# Substitutions at a minibinder interface with a VRR-NUC protein

A phenylalanine on a β-strand stands out in this site on a VRR-NUC domain-containing protein, where aliphatic side chains share the surface with lysines and arginines. The binder is a 64-residue miniprotein.

Target sequence: MATKEGRVQKYAKERFEALGGLVRKLSYEGRSGAPDLLVILPRGVIWFVEVKKDENTKPDPHQLREHERFRKRGANVFVVGSFKQVDKLIEHYYI

Starting binder: QENESDKDYNAEFTTEQALAIYAIVQEARRDRKKGLKIAKKLAKKSKDPEFARLLRQFIRIFFQ

Folding the sequences together gives this model.
């Protein structure tokens, strides 16, 4: 059964792949709070994307802490909770 | 219903693997040849066959 979060994640995957991207899920095995997706886009762009069920769902504190560890290494970490936010991410940060 | 894209998507990377790919891309921005060498070495050394396969796919697409 598809969840609201699962639908957003699938939409994000499909949009990123349409740009020529490679999308991979990140497993929990290493560290709790890691973003959901690794996204590798043309022109050497790499995003880490956390997917939420809606625009009002915020990352948990342990996710925020782990996202910050990624950002301190220079990684782009984005949070999306709707198809619209996925579209805006692409429009504002890739194009 | 699974196609090649769905197979690759459902093959999960560990955080360590993802950060290694990130580091490879950052090095390739500085020195493309060095980044490629690191990526090829990682693919050859990996004991995770699925990761090695996906990393070789990444190399083919990202570096050429």
């Amino acid at each position: 059964m598809a969840t609201k979060e699962g639908r957003v994640q699938k939409y994000a995957k499909e949009r990123f792949e349409a740009l020529g991207g490679l999308v991979r899920k990140l497993s929990y095995e290493g560290r709790s709070g890691a973003p959901d997706l690794l996204v590798i886009l043309p022109r050497g762009v790499i995003w880490f994307v956390e997917v939420k069920k809606d625009e009002n769902t915020k990352p948990d504190p342990h996710q925020l802490r782990e996202h910050e560890r990624f950002r301190k290494r220079g990684a782009n970490v984005f949070v999306v909770g709707s198809f619209k936010q996925v579209d805006k991410l692409i429009e504002h940060y890739y194009i | 219903q699974e196609n090649e894209s769905d197979k690759d998507y459902n093959a999960e990377f560990t955080t360590e693997q993802a950060l290694a790919i990130y580091a490879i891309v950052q090095e390739a921005r500085r020195d493309r040849k060095k980044g490629l060498k690191i990526a090829k070495k990682l693919a050859k050394k990996s004991k995770d066959p699925e990761f090695a396969r996906l990393l070789r796919q990444f190399i083919r697409i990202f570096f050429q």

Every structure and effect on binding described here comes from computation rather than experiment. Each design is built from, and compared with, the best so far, called the template. The phenylalanine is target F48; residues not marked as the target's belong to the binder. The starting binder has no reliably modelled position on the target.

## Helix 1 and the following loop

Q: What does D8→W do in helix 1?

A: It underperforms in silico. The binder docks convincingly with neither aspartate nor tryptophan, so contacts offer no explanation.

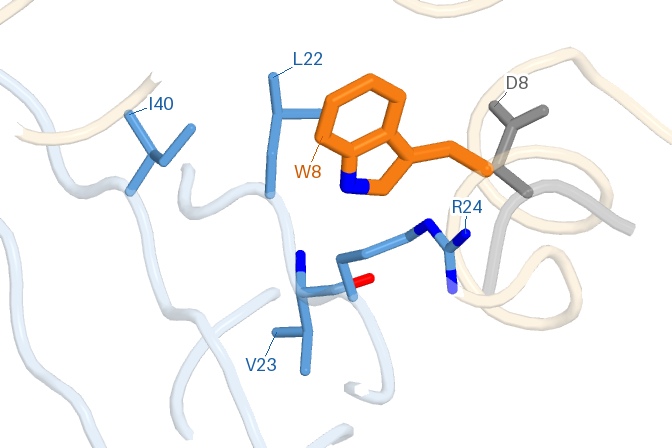
D8→W, with the old side chain in gray, the new one in orange, and target L22, V23, R24 and I40 in blue. Each close-up shows one of several predicted models, with close polar atoms joined by dashes; a bond that most other predictions lack is treated as absent in the text.

Q: How does E12→M fare in the loop?

A: It is predicted to be neutral. Trading a charge for a flexible hydrophobic chain leaves the binding mode unresolved.

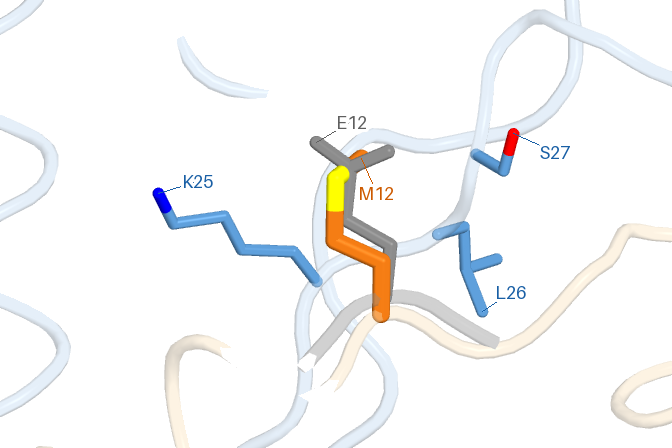
E12→M beside target K25, L26 and S27.

## The face of helix 2

Q: What follows from I21→Q + V25→T?

A: Predicted affinity is lower. Both substitutions make helix 2 more polar, but without a trustworthy pose the cause stays open.

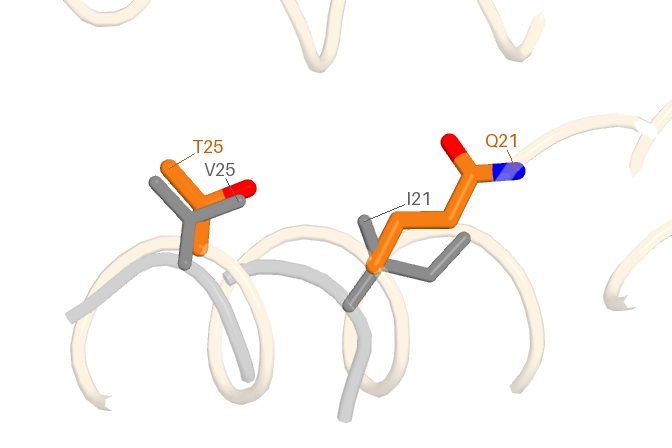
I21→Q + V25→T, with the old binder overlaid on the new pose and no target residue near enough to draw.

Q: And Y22→N, on the same helix?

A: Predicted binding is far stronger, and this design becomes the template. The binder now has a defined pose, with N22 resting against target F48 and A75 and hydrogen-bonding to the backbone of target R73. A compact amide plausibly fits where tyrosine's ring is too bulky, while also satisfying a backbone polar group.

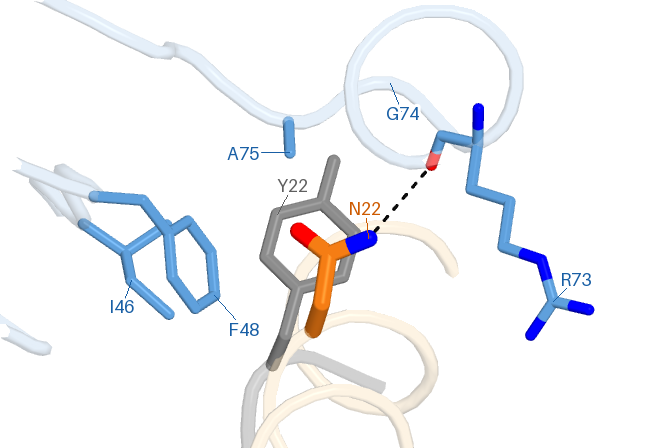
Y22→N among target I46, F48, R73, G74 and A75.

Q: What happens with L19→V, one turn away?

A: It is expected to reduce affinity sharply. L19 lies against target F70 and R73, whereas the valine design cannot be placed reliably. Valine is shorter and less favorable in helices, so either lost reach or a disturbed helix could be responsible.

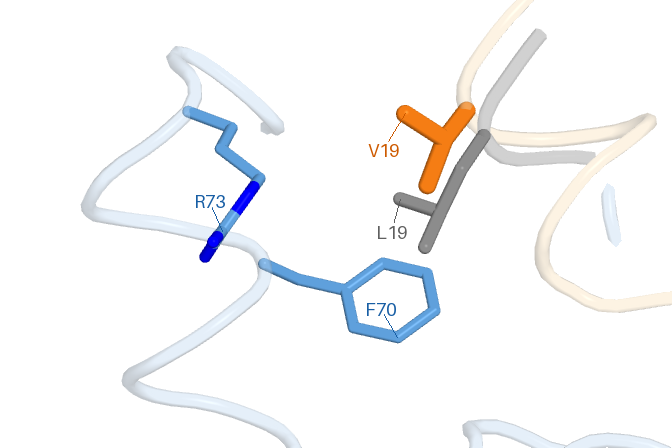
L19→V near target F70 and R73.

## Helices 1 and 4 and the C-terminus

Q: How does Y9→Q + Q64→W compare?

A: Predicted affinity is about the same, and the template stays. In helix 1, Y9 hydrogen-bonds to target Q9 and contacts target K13, V23, K25 and L37; glutamine merely grazes target K13. Terminal position 64 makes no lasting contact either way. The contacts do not explain why losing so much costs so little.

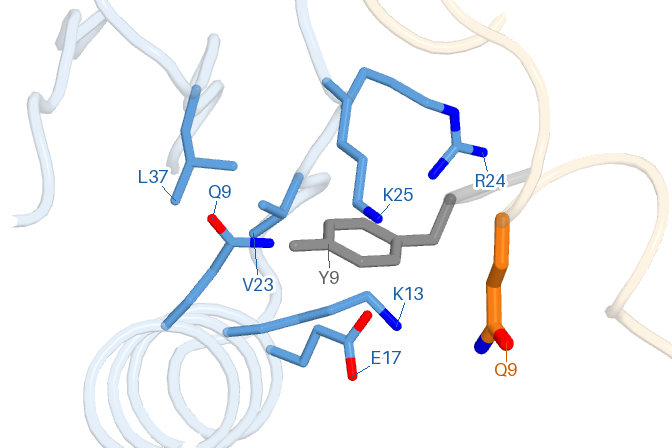
Y9→Q with target Q9, K13, V23, K25 and L37.

Q: What is the effect of Q57→H in helix 4?

A: It is predicted to be deleterious. Histidine keeps glutamine's contact with target L22 but loses its hydrogen bond to target R24, and F62 parts from target V45. The flexible amide may be better placed than a ring to accept arginine's hydrogen bond.

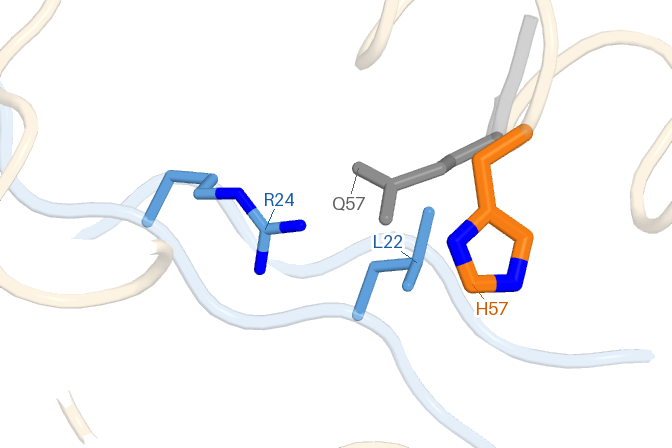
Q57→H beside target L22 and R24.

## The middle of helix 2

Q: What does I21→R do?

A: It underperforms badly in silico. I21 lightly touches target L38 and I46, and with arginine no dependable pose remains. A long, charged side chain probably suits this hydrophobic strand surface poorly.

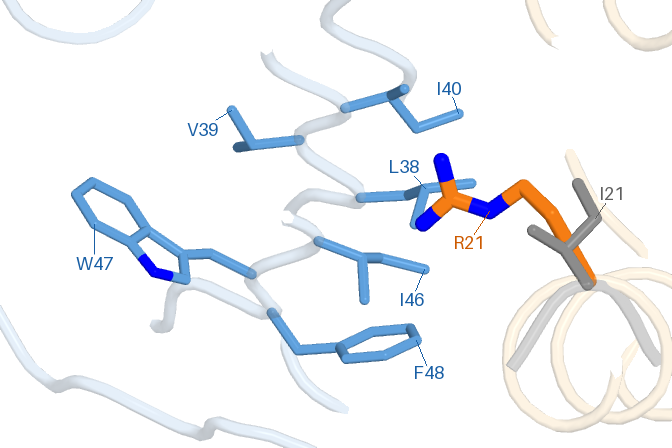
I21→R, overlaid on the earlier pose, near target L38, I40, I46 and F48.

Q: What about I21→Y + N22→T?

A: Predicted binding is weaker. Y21 packs more fully than isoleucine, against target L38, I40 and I46. However, T22 meets target G74 in place of asparagine's packing and backbone hydrogen bond, and Q26 loses its hold on that glycine. These losses may outweigh the gains, which include a salt bridge from E16 to target R73, though neither substitution is isolated.

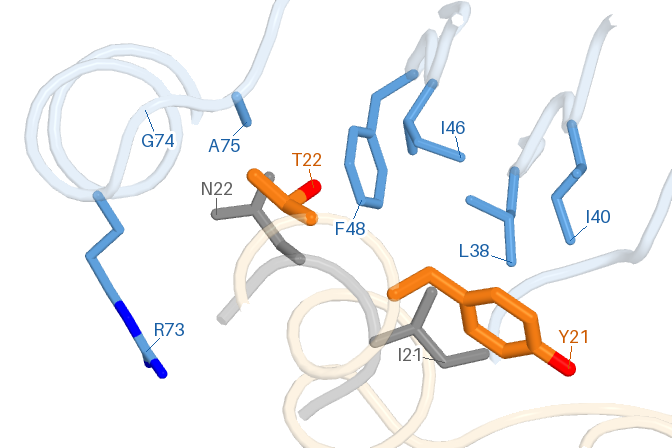
I21→Y + N22→T with target L38, I40, I46, F48, R73 and G74.

Q: How does Q26→N fare?

A: It is expected to reduce affinity. Q26 sits against target G74 and hydrogen-bonds to its backbone. Asparagine, one methylene shorter, bonds to the backbone of target R73 instead and loses the packing, suggesting that reach matters.

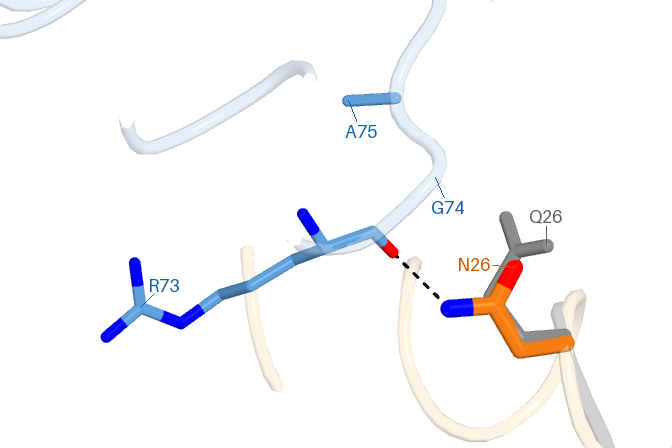
Q26→N near target R73, G74 and A75.

## Around the target's strands

Q: What comes of Q26→L + I61→G, in helices 2 and 4?

A: Predicted affinity is much lower. Leucine still touches target G74, but its side chain cannot hydrogen-bond. Glycine gives up I61's contacts with target L22, I40, L41 and P42, and Q57 also disengages. Uncovering this hydrophobic patch is a likely cost, although the two effects cannot be separated.

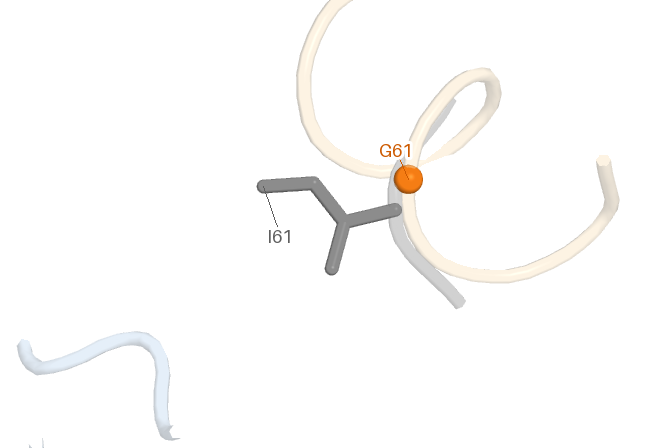
I61→G, with the old binder overlaid on the new pose and no target residue within drawing distance.

Q: And N10→E + I61→V, in helices 1 and 4?

A: The pair outperforms the template in silico and is carried forward. Valine retains isoleucine's partners, target L22, I40, L41 and P42. E10, like asparagine, only brushes target K25 in this model, but E12 gains a salt bridge to that lysine. Added negative charge may help, though neither substitution can be credited alone.

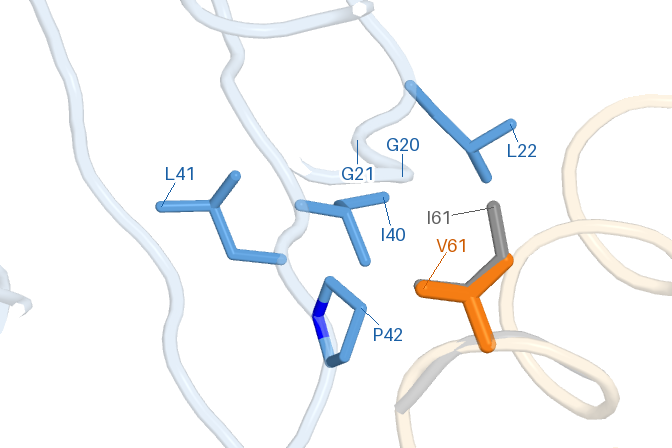
I61→V against target L22, I40, L41 and P42.

Q: What does I21→T do in helix 2?

A: It is predicted to be strongly deleterious. Isoleucine skims target L38, I40 and I46, while threonine skims only the latter two. So small a change hardly explains the result; isoleucine may also support the binder's own fold.

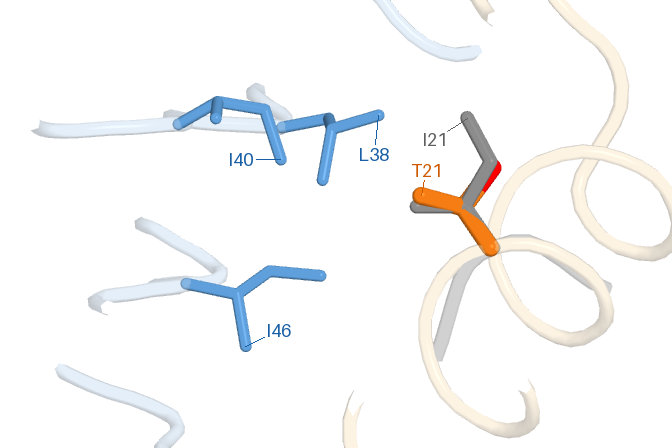
I21→T near target L38, I40 and I46.

Q: How does Q64→W behave alone?

A: Predicted binding is weaker. The terminal glutamine now grazes target P42, whereas tryptophan finds no stable partner. The salt bridge from E12 to target K25 also disappears, for no evident local reason.

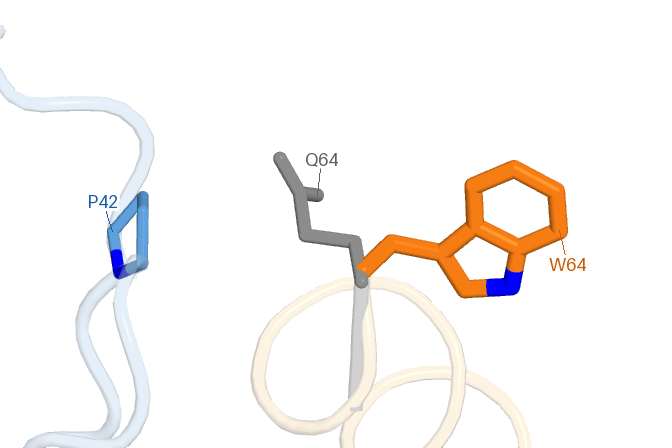
Q64→W beside target P42.

## The binder loop and its flanking helices

Q: What results from F13→I + R29→K?

A: The pair is expected to enhance affinity and joins the template. In the loop, I13 keeps phenylalanine's contact with target R24 and the backbone hydrogen bonds to target K25 and S27. It adds packing against target L26 and L38 and a further bond to target S27. On helix 2, K29 retains only a faint contact with target G74 from arginine's loose set. The β-branched isoleucine plausibly suits this strand-like pairing, but it is not tested alone.

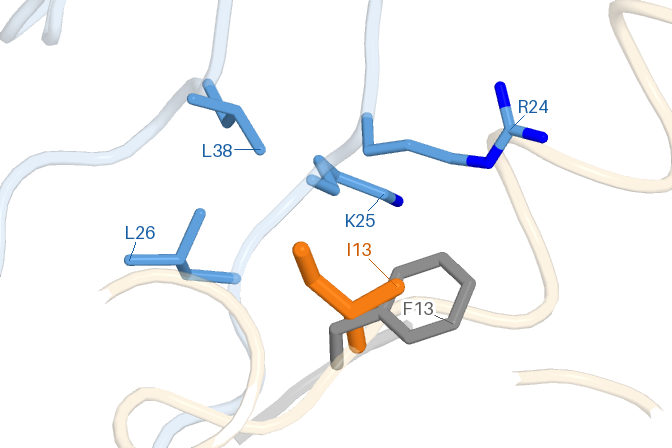
F13→I among target R24, K25, L26 and L38.

Q: How does E12→K + T15→P compare?

A: It underperforms in silico. K12 leaves target K25 and S27 for target E29, forfeiting the salt bridge. Early in helix 2, P15 keeps threonine's contacts with target R31, A34 and F70 and adds target Y28. Between them, I13 loses its backbone bond to target K25 and its contact with target L38, suggesting a distorted loop.

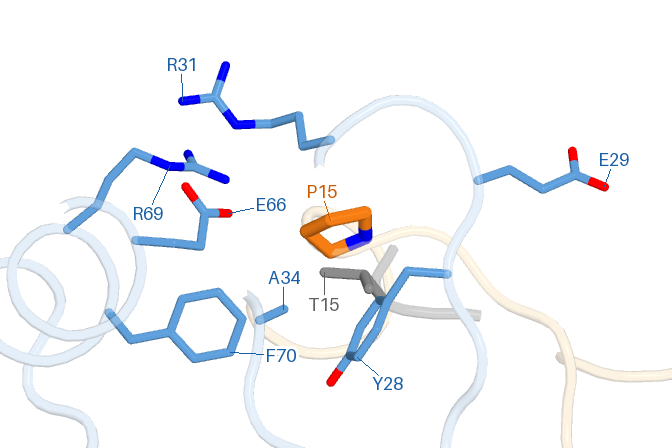
T15→P near target Y28, E29, R31, A34 and F70.

Q: What about E4→D + E12→K?

A: Predicted affinity is essentially unchanged, so the template stays. Position 4, in helix 1, has no consistent target partner either way. K12 loses the salt bridge but remains against target K25 and S27, while T15 gains a hydrogen bond to the backbone of target S27. The bridge thus seems dispensable here, pointing toward proline as the previous design's problem.

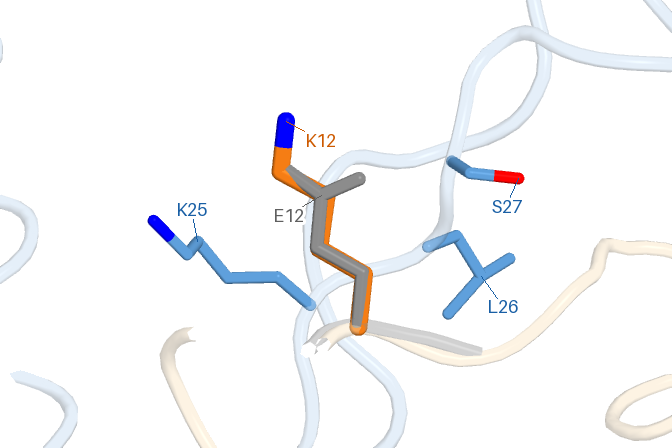
E12→K beside target K25, L26 and S27.

## The whole interface

The best design carries N10→E + F13→I + Y22→N + R29→K + I61→V. Its predicted binding is far stronger than the starting binder's, and its interface is modelled with confidence.

Final binder: QENESDKDYEAEITTEQALAINAIVQEAKRDRKKGLKIAKKLAKKSKDPEFARLLRQFIRVFFQ

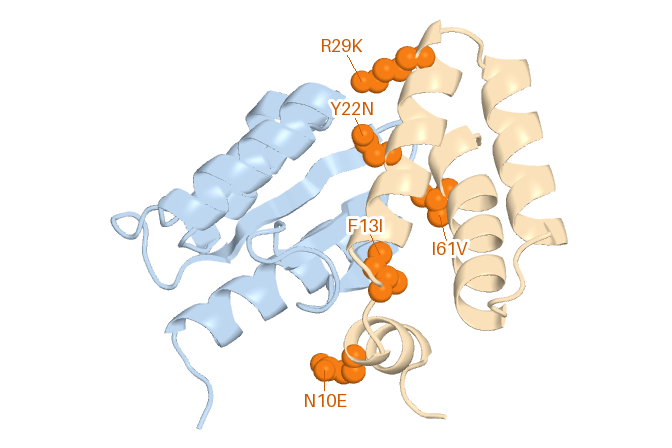
The final complex, with the target pale blue, the binder pale orange and the substituted side chains as orange spheres.

Along helix 2, the predictions favor leucine at 19 against target F70, isoleucine at 21 near the hydrophobic strands, and amides that reach the target backbone: asparagine at 22, beside target F48, and glutamine at 26. On helix 4, they favor glutamine at 57 for target R24 and a branched hydrophobic residue at 61 for the patch around target L22 and I40.

In the loop, the preferred model has isoleucine at 13, its backbone paired with target K25 and S27. E10 and E12 both form salt bridges to target K25 in that model, although E12, like Y9, appears replaceable.

The predictions argue against tyrosine at 22, polar or charged residues at 21, shorter side chains at 19 and 26, histidine at 57 and tryptophan at 64. On the weaker evidence of paired substitutions, they also disfavor glycine at 61 and proline at 15.